Variants of a minibinder against a YbaK domain protein

The target, a YbaK/aminoacyl-tRNA synthetase-associated domain-containing protein: MNKLEEVKQFIKENKIQAEIIEHKKSGLTSEGASEATGVKIEQIIKTLLFVGKNKDTAIVICQGNKRVDAKKLSEISGLKKPRLATAQELEEFLSAEPGGTPPICLPENIPKFIDRNVMGQEFAVGSAGNEFTGLKLRPSDIVKFANAKIIDISEG

The starting minibinder, 67 residues long: MTEKEKKFGKKLYPALKKLDAKEITFEEFMKAFHEYKEEYGVPLLIAKEILHVLFNQILDPEDYINN

The two are predicted to dock like this:
């Protein structure tokens, strides 16, 4: 089962109020995702897998046009020298590709953090599992169904 | 990173900065992305990884490209 089908099943089983948005243009960047979906750049989110030097992991969910502050991430997660996962690690840990990681339907054993700025939005649009599908849902449902901790982790 | 991947990243990053500055469209950027991927012989999945890293700017992009 591909990631998109896993996400659809997860939404159904948990009765999440969410919408799948199919689009023809690539959503590999926040600009691309905003253009492809018609959604304001501030409501575009990304889900990033980080790997520390001891191979421990953490997931960060933030606005697509924001950068994760590595120092804040290290302090909050305990990851040492965090870096973004490689494509191989994304496949291994999340069954995902770069730019195609959803904000829900994620492994329970990986700690998850959501940047506070996302919570200020009425809804958020992230990937539904690939670069051509968006997932529109409420930030509170991301917190609930991803079991994410709300924190201040972006730069600026 | 291999030498061809570094060359791809070095070519891609200026185009990404132009996209961010609204000097080129997303369509023009994606065309360049695919052209550079073919030019340097970088597999699509690895090209996406490099874009993902450069776009999210967790590390110094110059340091990443030159390693």
């Amino acid at each position: 089962m591909n990631k998109l089908e896993e996400v659809k099943q997860f939404i159904k089983e948990n009765k999440i109020q969410a919408e799948i948005i199919e689009h023809k243009k690539s959503g590999l960047t926040s600009e691309g995702a905003s253009e492809a979906t018609g959604v304001k750049i501030e409501q575009i989110i990304k889900t990033l897998l980080f790997v520390g030097k001891n191979k421990d992991t953490a997931i960060v969910i933030c606005q697509g046009n924001k950068r994760v502050d590595a120092k804040k991430l290290s302090e909050i997660s305990g990851l040492k020298k965090p870096r973004l996962a490689t494509a191989q690690e994304l496949e291994e840990f999340l069954s995902a590709e770069p730019g195609g990681t959803p904000p829900i339907c994620l492994p329970e054993n990986i700690p998850k953090f959501i940047d506070r700025n996302v919570m200020g939005q009425e809804f958020a649009v992230g990937s539904a599992g690939n670069e051509f599908t968006g997932l529109k849902l409420r930030p509170s449902d991301i917190v609930k169904f991803a079991n994410a901790k709300i924190i201040d982790i972006s730069e600026g | 990173m291999t030498e061809k991947e570094k060359k791809f990243g070095k070519k891609l990053y200026p185009a990404l900065k132009k996209l961010d500055a609204k000097e080129i469209t997303f369509e023009e950027f994606m065309k360049a992305f695919h052209e550079y991927k073919e030019e340097y012989g970088v597999p699509l999945l690895i090209a996406k990884e490099i874009l993902h890293v450069l776009f999210n700017q967790i590390l110094d992009p110059e340091d990443y490209i030159n390693n």

The site consisted mostly of target loops, with parts of nearby helices and strands. The binder's third helix ran past target L28 and T29, T86 and A87, E97 and P98, and the strand residues K46 and L48. The loop after it reached target R67, F50 and L84, while the second helix lay against target S26, T29 and G32. All structures and binding changes described here were computed, not observed.

The call for H52F was that predicted binding went down. Binder H52, in the third helix, had rested against target P98, and with phenylalanine there the binder could not be placed reliably. The edit kept a flat ring but removed its nitrogens, so histidine's polarity or smaller size may have mattered.

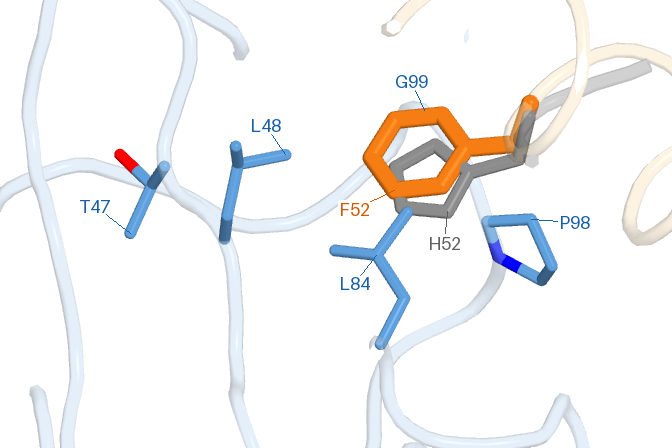
H52F near target L48, L84, P98 and G99, with the old side chain in gray, the new one in orange and target residues in blue. The close-ups each come from a single predicted structure, whose polar contacts are dashed; the text counts only contacts that most of the models share.

With L51F, modelled affinity worsened relative to the start. Binder L51 had lain against target L28 and T29, and the mutant gave no dependable pose to compare. A rigid ring may have fitted this loop less easily than leucine did.

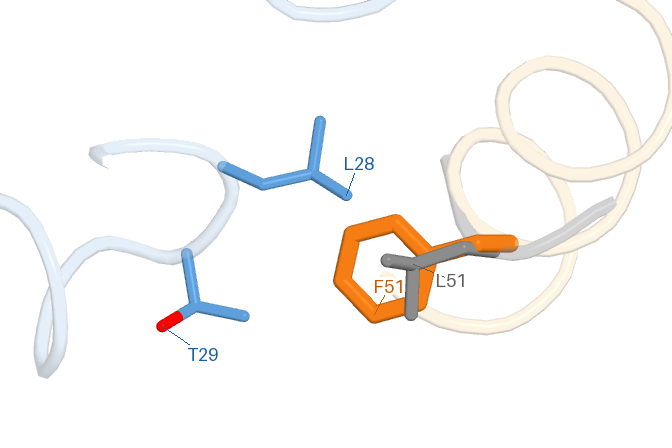
L51F beside target L28 and T29.

The H52Q mutant was predicted to lose much of its affinity. Glutamine offered polar groups but no ring to set against target P98, and the binding geometry became uncertain. Taken with H52F, this suggested that neither an aromatic ring nor polarity alone could replace histidine.

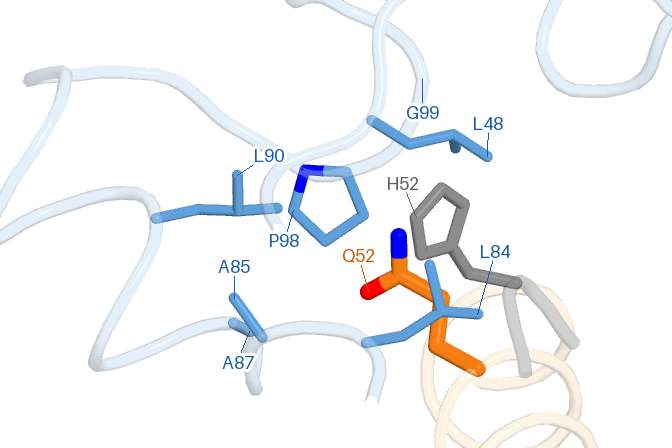
H52Q among target L84, A85, A87, L90 and P98.

The binder carrying V53Y underperformed the running best, still the start, in predicted binding. Valine at this third-helix position only grazed target L84, and tyrosine did the same. The contacts did not explain the loss.

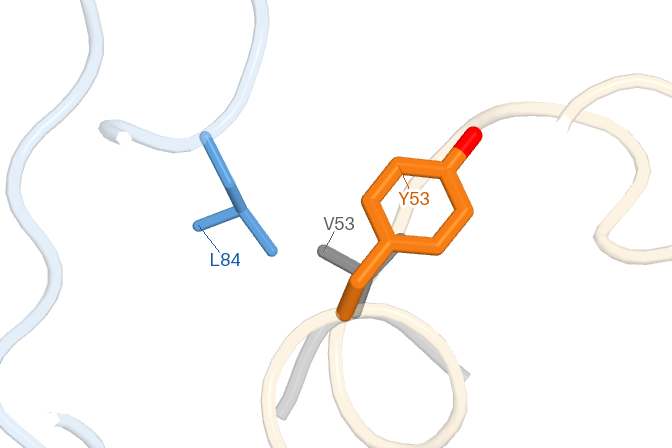
V53Y next to target L84.

For L45W, computed binding was sharply down. Binder L45, in the third helix, had sat against target A87 and E97. Tryptophan left the complex without a trustworthy arrangement, perhaps because its double ring was too large for that space.

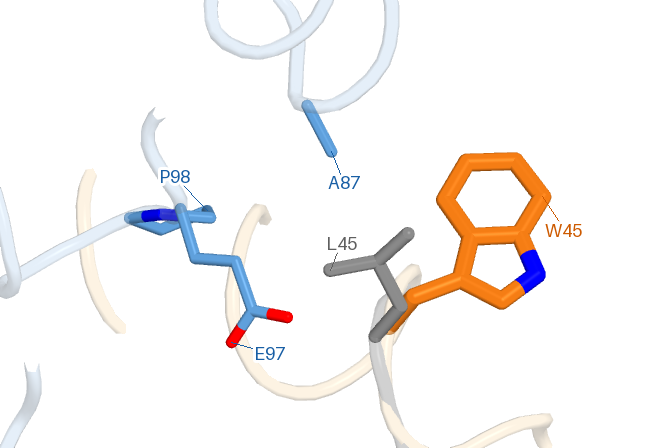
L45W laid onto the earlier design's pose, with target A87, E97 and P98.

Predicted affinity worsened greatly with E49H. Binder E49 had touched target T86 and A87 and hydrogen-bonded to the A87 backbone, whereas the mutant had no convincing placement. A carboxylate is a good acceptor for a backbone NH, and histidine probably could not reproduce that interaction.

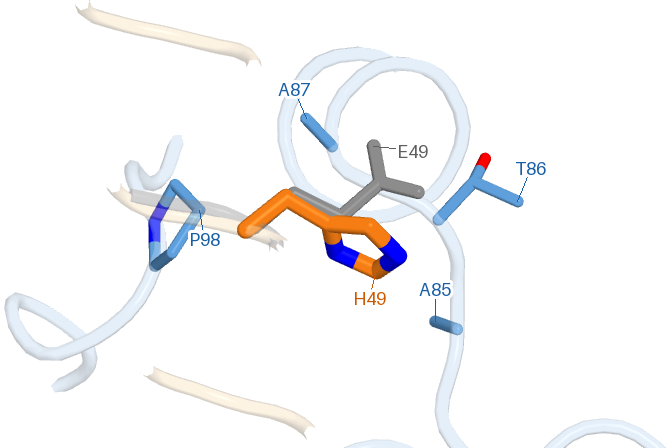
E49H with target A85, T86, A87 and P98.

The N56Q mutant was expected to lose a great deal of affinity. Binder N56, at the end of the third helix, had hydrogen-bonded to target K46 and nestled against K46 and L48. The mutant's pose was uncertain, but since glutamine carries the same amide one carbon farther out, length was the likely difficulty.

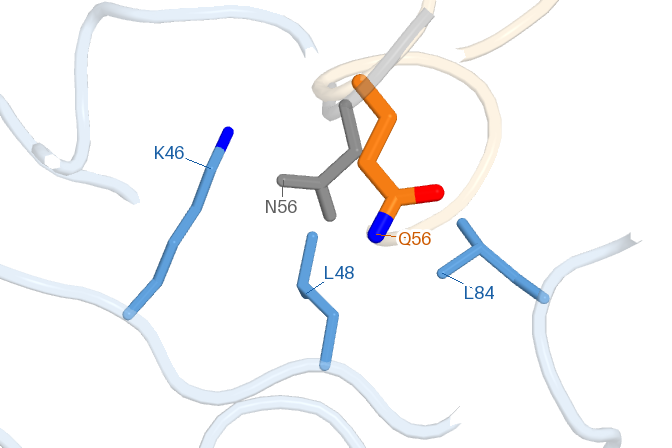
N56Q superimposed on the earlier design's pose, with target K46, L48 and L84.

Carrying N56W, the binder fell short of the running best in modelled binding. Tryptophan removed the small amide that had bonded to target K46, and no reliable complex emerged. The penalty was smaller than for glutamine, so bulk alone did not account for the results here. The start remained the running best.

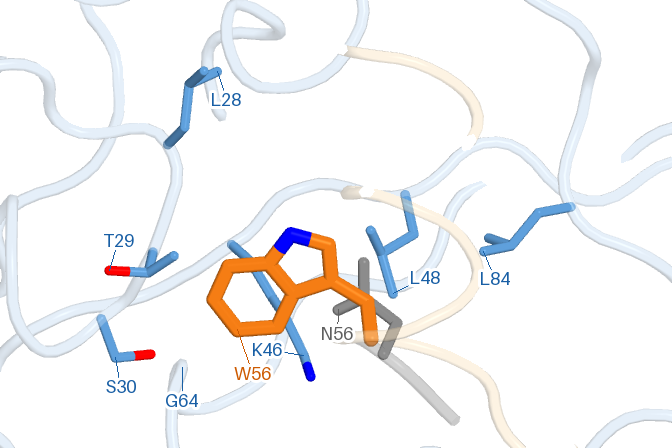
N56W among target L28, T29, K46, L48 and L84.

The call for Q57G was that predicted binding went up. Binder Q57, in the loop after the third helix, had leaned on target R67 and hydrogen-bonded to it, while glycine bonded to R67 through its backbone. Binder F55 gained a backbone bond to the same arginine, binder H52 reached target L84, and binder I58 reached target P82. Glycine's flexibility may have let the loop settle closer. Q57G was carried forward.

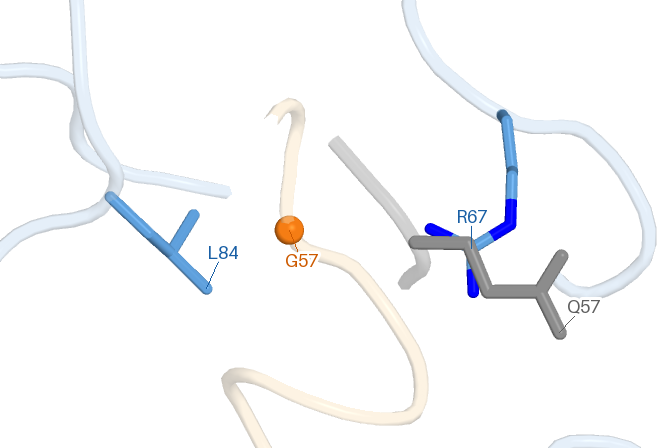
Q57G beside target R67 and L84.

When N56Q was made on the Q57G background, computed affinity again worsened greatly. This time glutamine kept the hydrogen bond to target K46, touched K46 and L48, and also met L84. However, binder H52 lost target L84, and binder F55 lost its backbone bond to target R67. The longer side chain apparently kept its own contacts at its neighbours' expense.

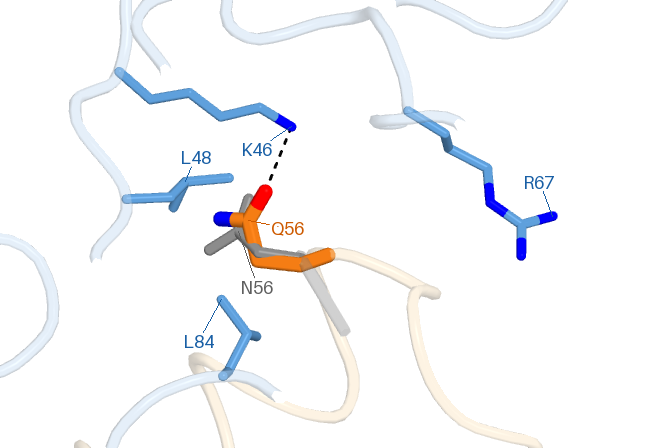
N56Q with target K46, L48, R67 and L84.

The F26Y+F29R mutant was predicted to keep about the affinity of the running best. In the second helix, binder F26 had covered target S26, T29 and G32; tyrosine gave up T29 and added a hydrogen bond to the S26 backbone. Binder F29 had only brushed target T29, to which arginine now hydrogen-bonded. Binder E27 gained a salt bridge to target K25 and binder F33 met target L28, but binder M30 and F55 lost target S26 and S30, respectively. Gains and losses seemed to cancel, and the pair was not kept.

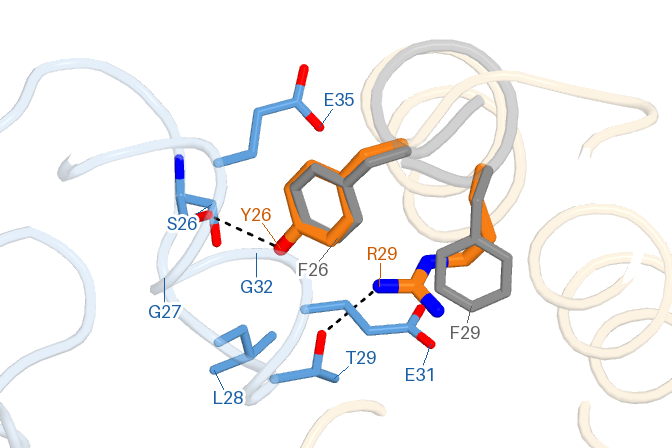
F26Y+F29R facing target S26, L28, T29 and G32.

The binder carrying K6L fell far below the running best in predicted binding. Neither lysine nor leucine at this first-helix position made a lasting contact with the target, so the interface offered no explanation. An effect on the binder's own fold was possible.

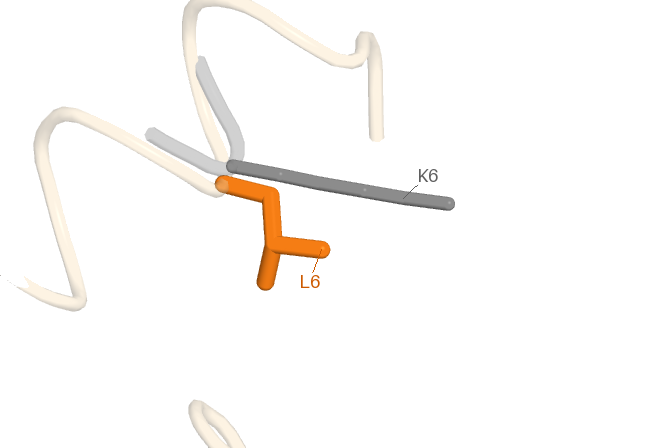
K6L, with no target residue near enough to be drawn.

For F26G, modelled binding was sharply up. The ring's contacts with target S26, T29 and G32 gave way to a hydrogen bond from the binder's backbone to target E35. Binder L19 now met target T29 and E31, and binder E27 met target K25, although binder L51 lost target T29. Removing the ring probably let the first two helices approach the target helix bearing E31 and E35. F26G joined Q57G in the running best.

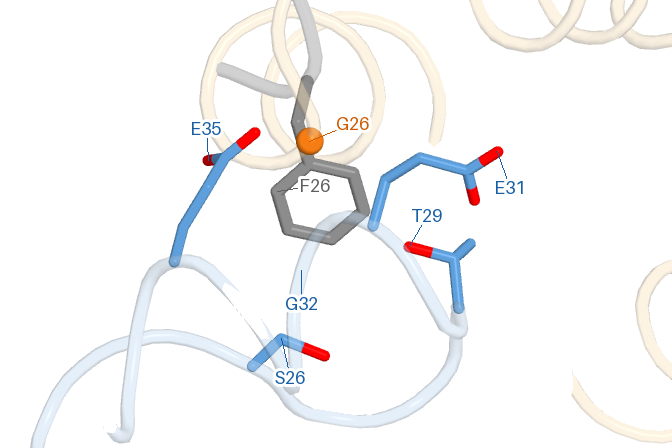
F26G with target S26, T29, E31, G32 and E35.

With L19Y+E49R, predicted affinity worsened greatly. Binder L19, in the first helix, had contacted target T29 and E31, and binder E49 had held the backbone of target A87. The double mutant could not be placed with confidence. Losing the glutamate was a plausible cause given E49H, but neither edit was tried alone, so the blame could not be assigned.

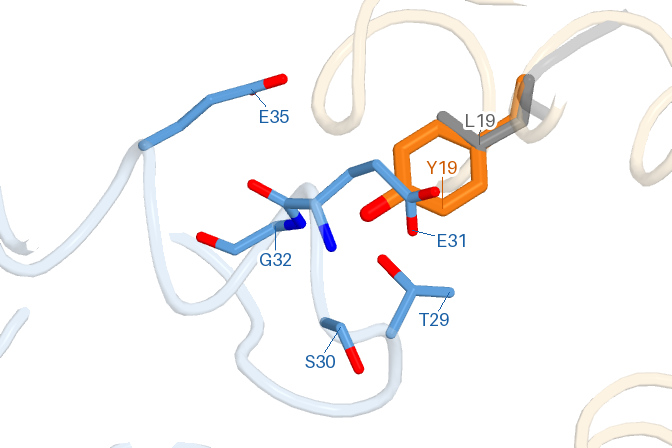
L19Y from the double mutant, laid onto the earlier design's pose, with target T29, S30, E31, G32 and E35.

The L45F mutant was expected to lose affinity. Phenylalanine kept leucine's contact with target A87 but not with E97. Binder K48 also came away from target P98, while binder N56 picked up target L84. As with tryptophan, an aromatic ring seemed to suit this spot less well than leucine.

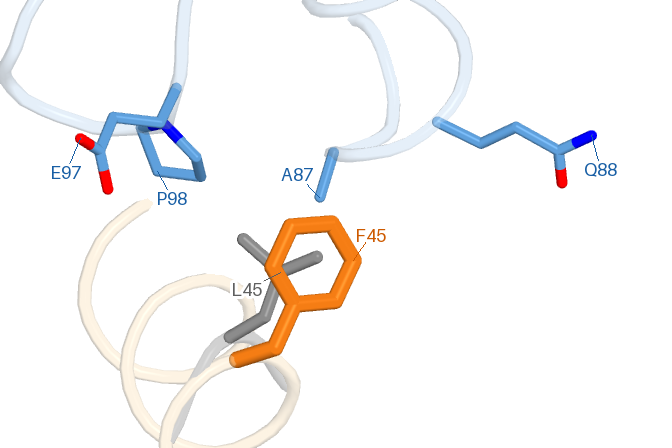
L45F near target A87, Q88, E97 and P98.

Carrying K48A, the binder trailed the running best by a wide margin in computed binding. Binder K48, in the third helix, had stretched across target L28 and P98 and formed salt bridges with target E97 and E131. Alanine scarcely reached P98. Binder L45 lost target E97, though binder L51 regained target T29. This acidic patch likely needed lysine's charge and reach, both of which alanine removed.

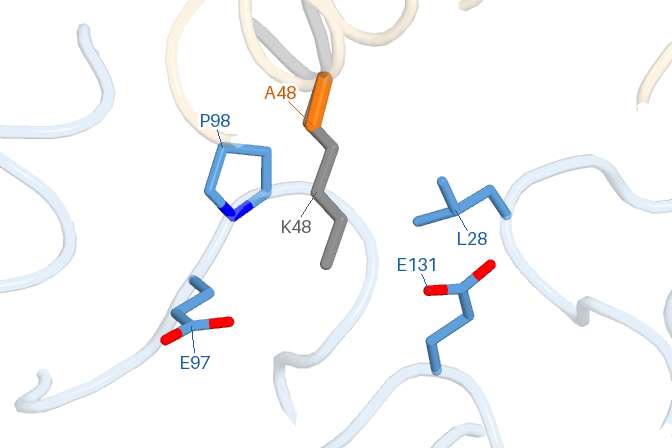
K48A with target L28, E97, P98 and E131.

The call for D20K+F55D was that predicted binding went up. Binder D20, in the first helix, had put a negative charge close to target E31, whereas lysine lay against E31 and formed a salt bridge. At binder position 55, aspartate gave up the ring's contacts with target T29 and S30 but kept the backbone bond to target R67. Binder L51 shifted from target L28 to T29, binder E27 lost its close packing with target K25, and binder I58 lost target P82. The charge reversal was a plausible source of the gain, but no mutant separated the two edits. Both were kept.

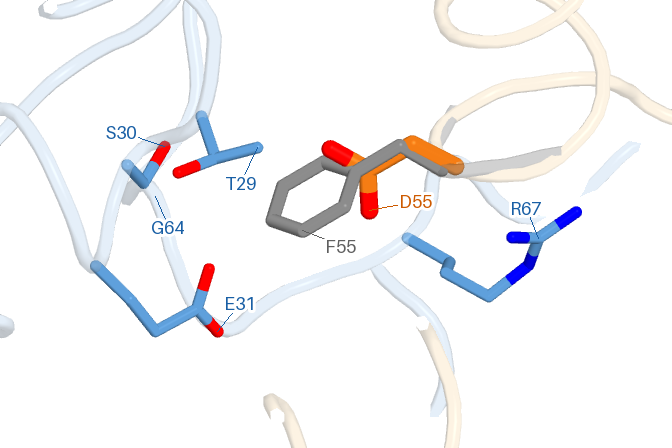
F55D from the double mutant, with target T29, S30, E31, G64 and R67.

The best design overall carried D20K+F26G+F55D+Q57G. It was predicted to bind far better than the start, and its interface was modelled with confidence.

Its sequence: MTEKEKKFGKKLYPALKKLKAKEITGEEFMKAFHEYKEEYGVPLLIAKEILHVLDNGILDPEDYINN

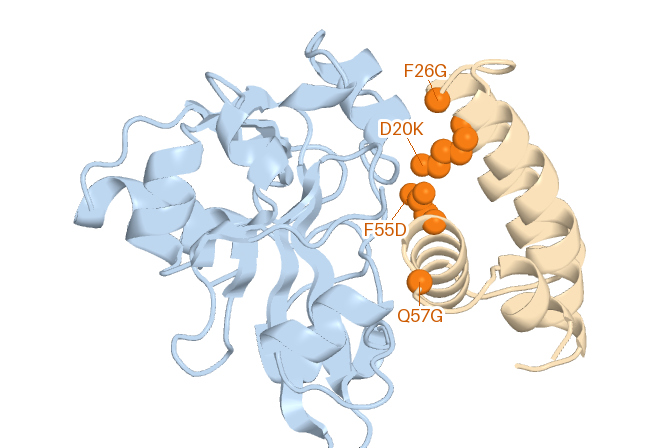
The whole final complex, with the target in pale blue, the binder in pale orange and the side chains that differ from the start as orange spheres.

The predictions favored an interface carried by the binder's third helix. They preferred leucine at 45 against target A87 and E97, a long positive side chain at 48 for target E97 and E131, and glutamate at 49 for the backbone of target A87. Farther along, they preferred leucine at 51 by target T29, histidine at 52 against target L84 and P98, and the short amide of asparagine at 56 for target K46.

Around that core, the predictions favored glycine at binder positions 26 and 57, where the backbone bonded to target E35 and R67. Lysine at 20, facing target E31, was favored in combination with aspartate at 55. They counted against larger aromatic side chains at binder positions 45, 51, 53 and 56, a longer amide at 56, the replacements tried for binder K48, E49 and H52, and leucine in place of binder K6, even though that position made no steady contact with the target.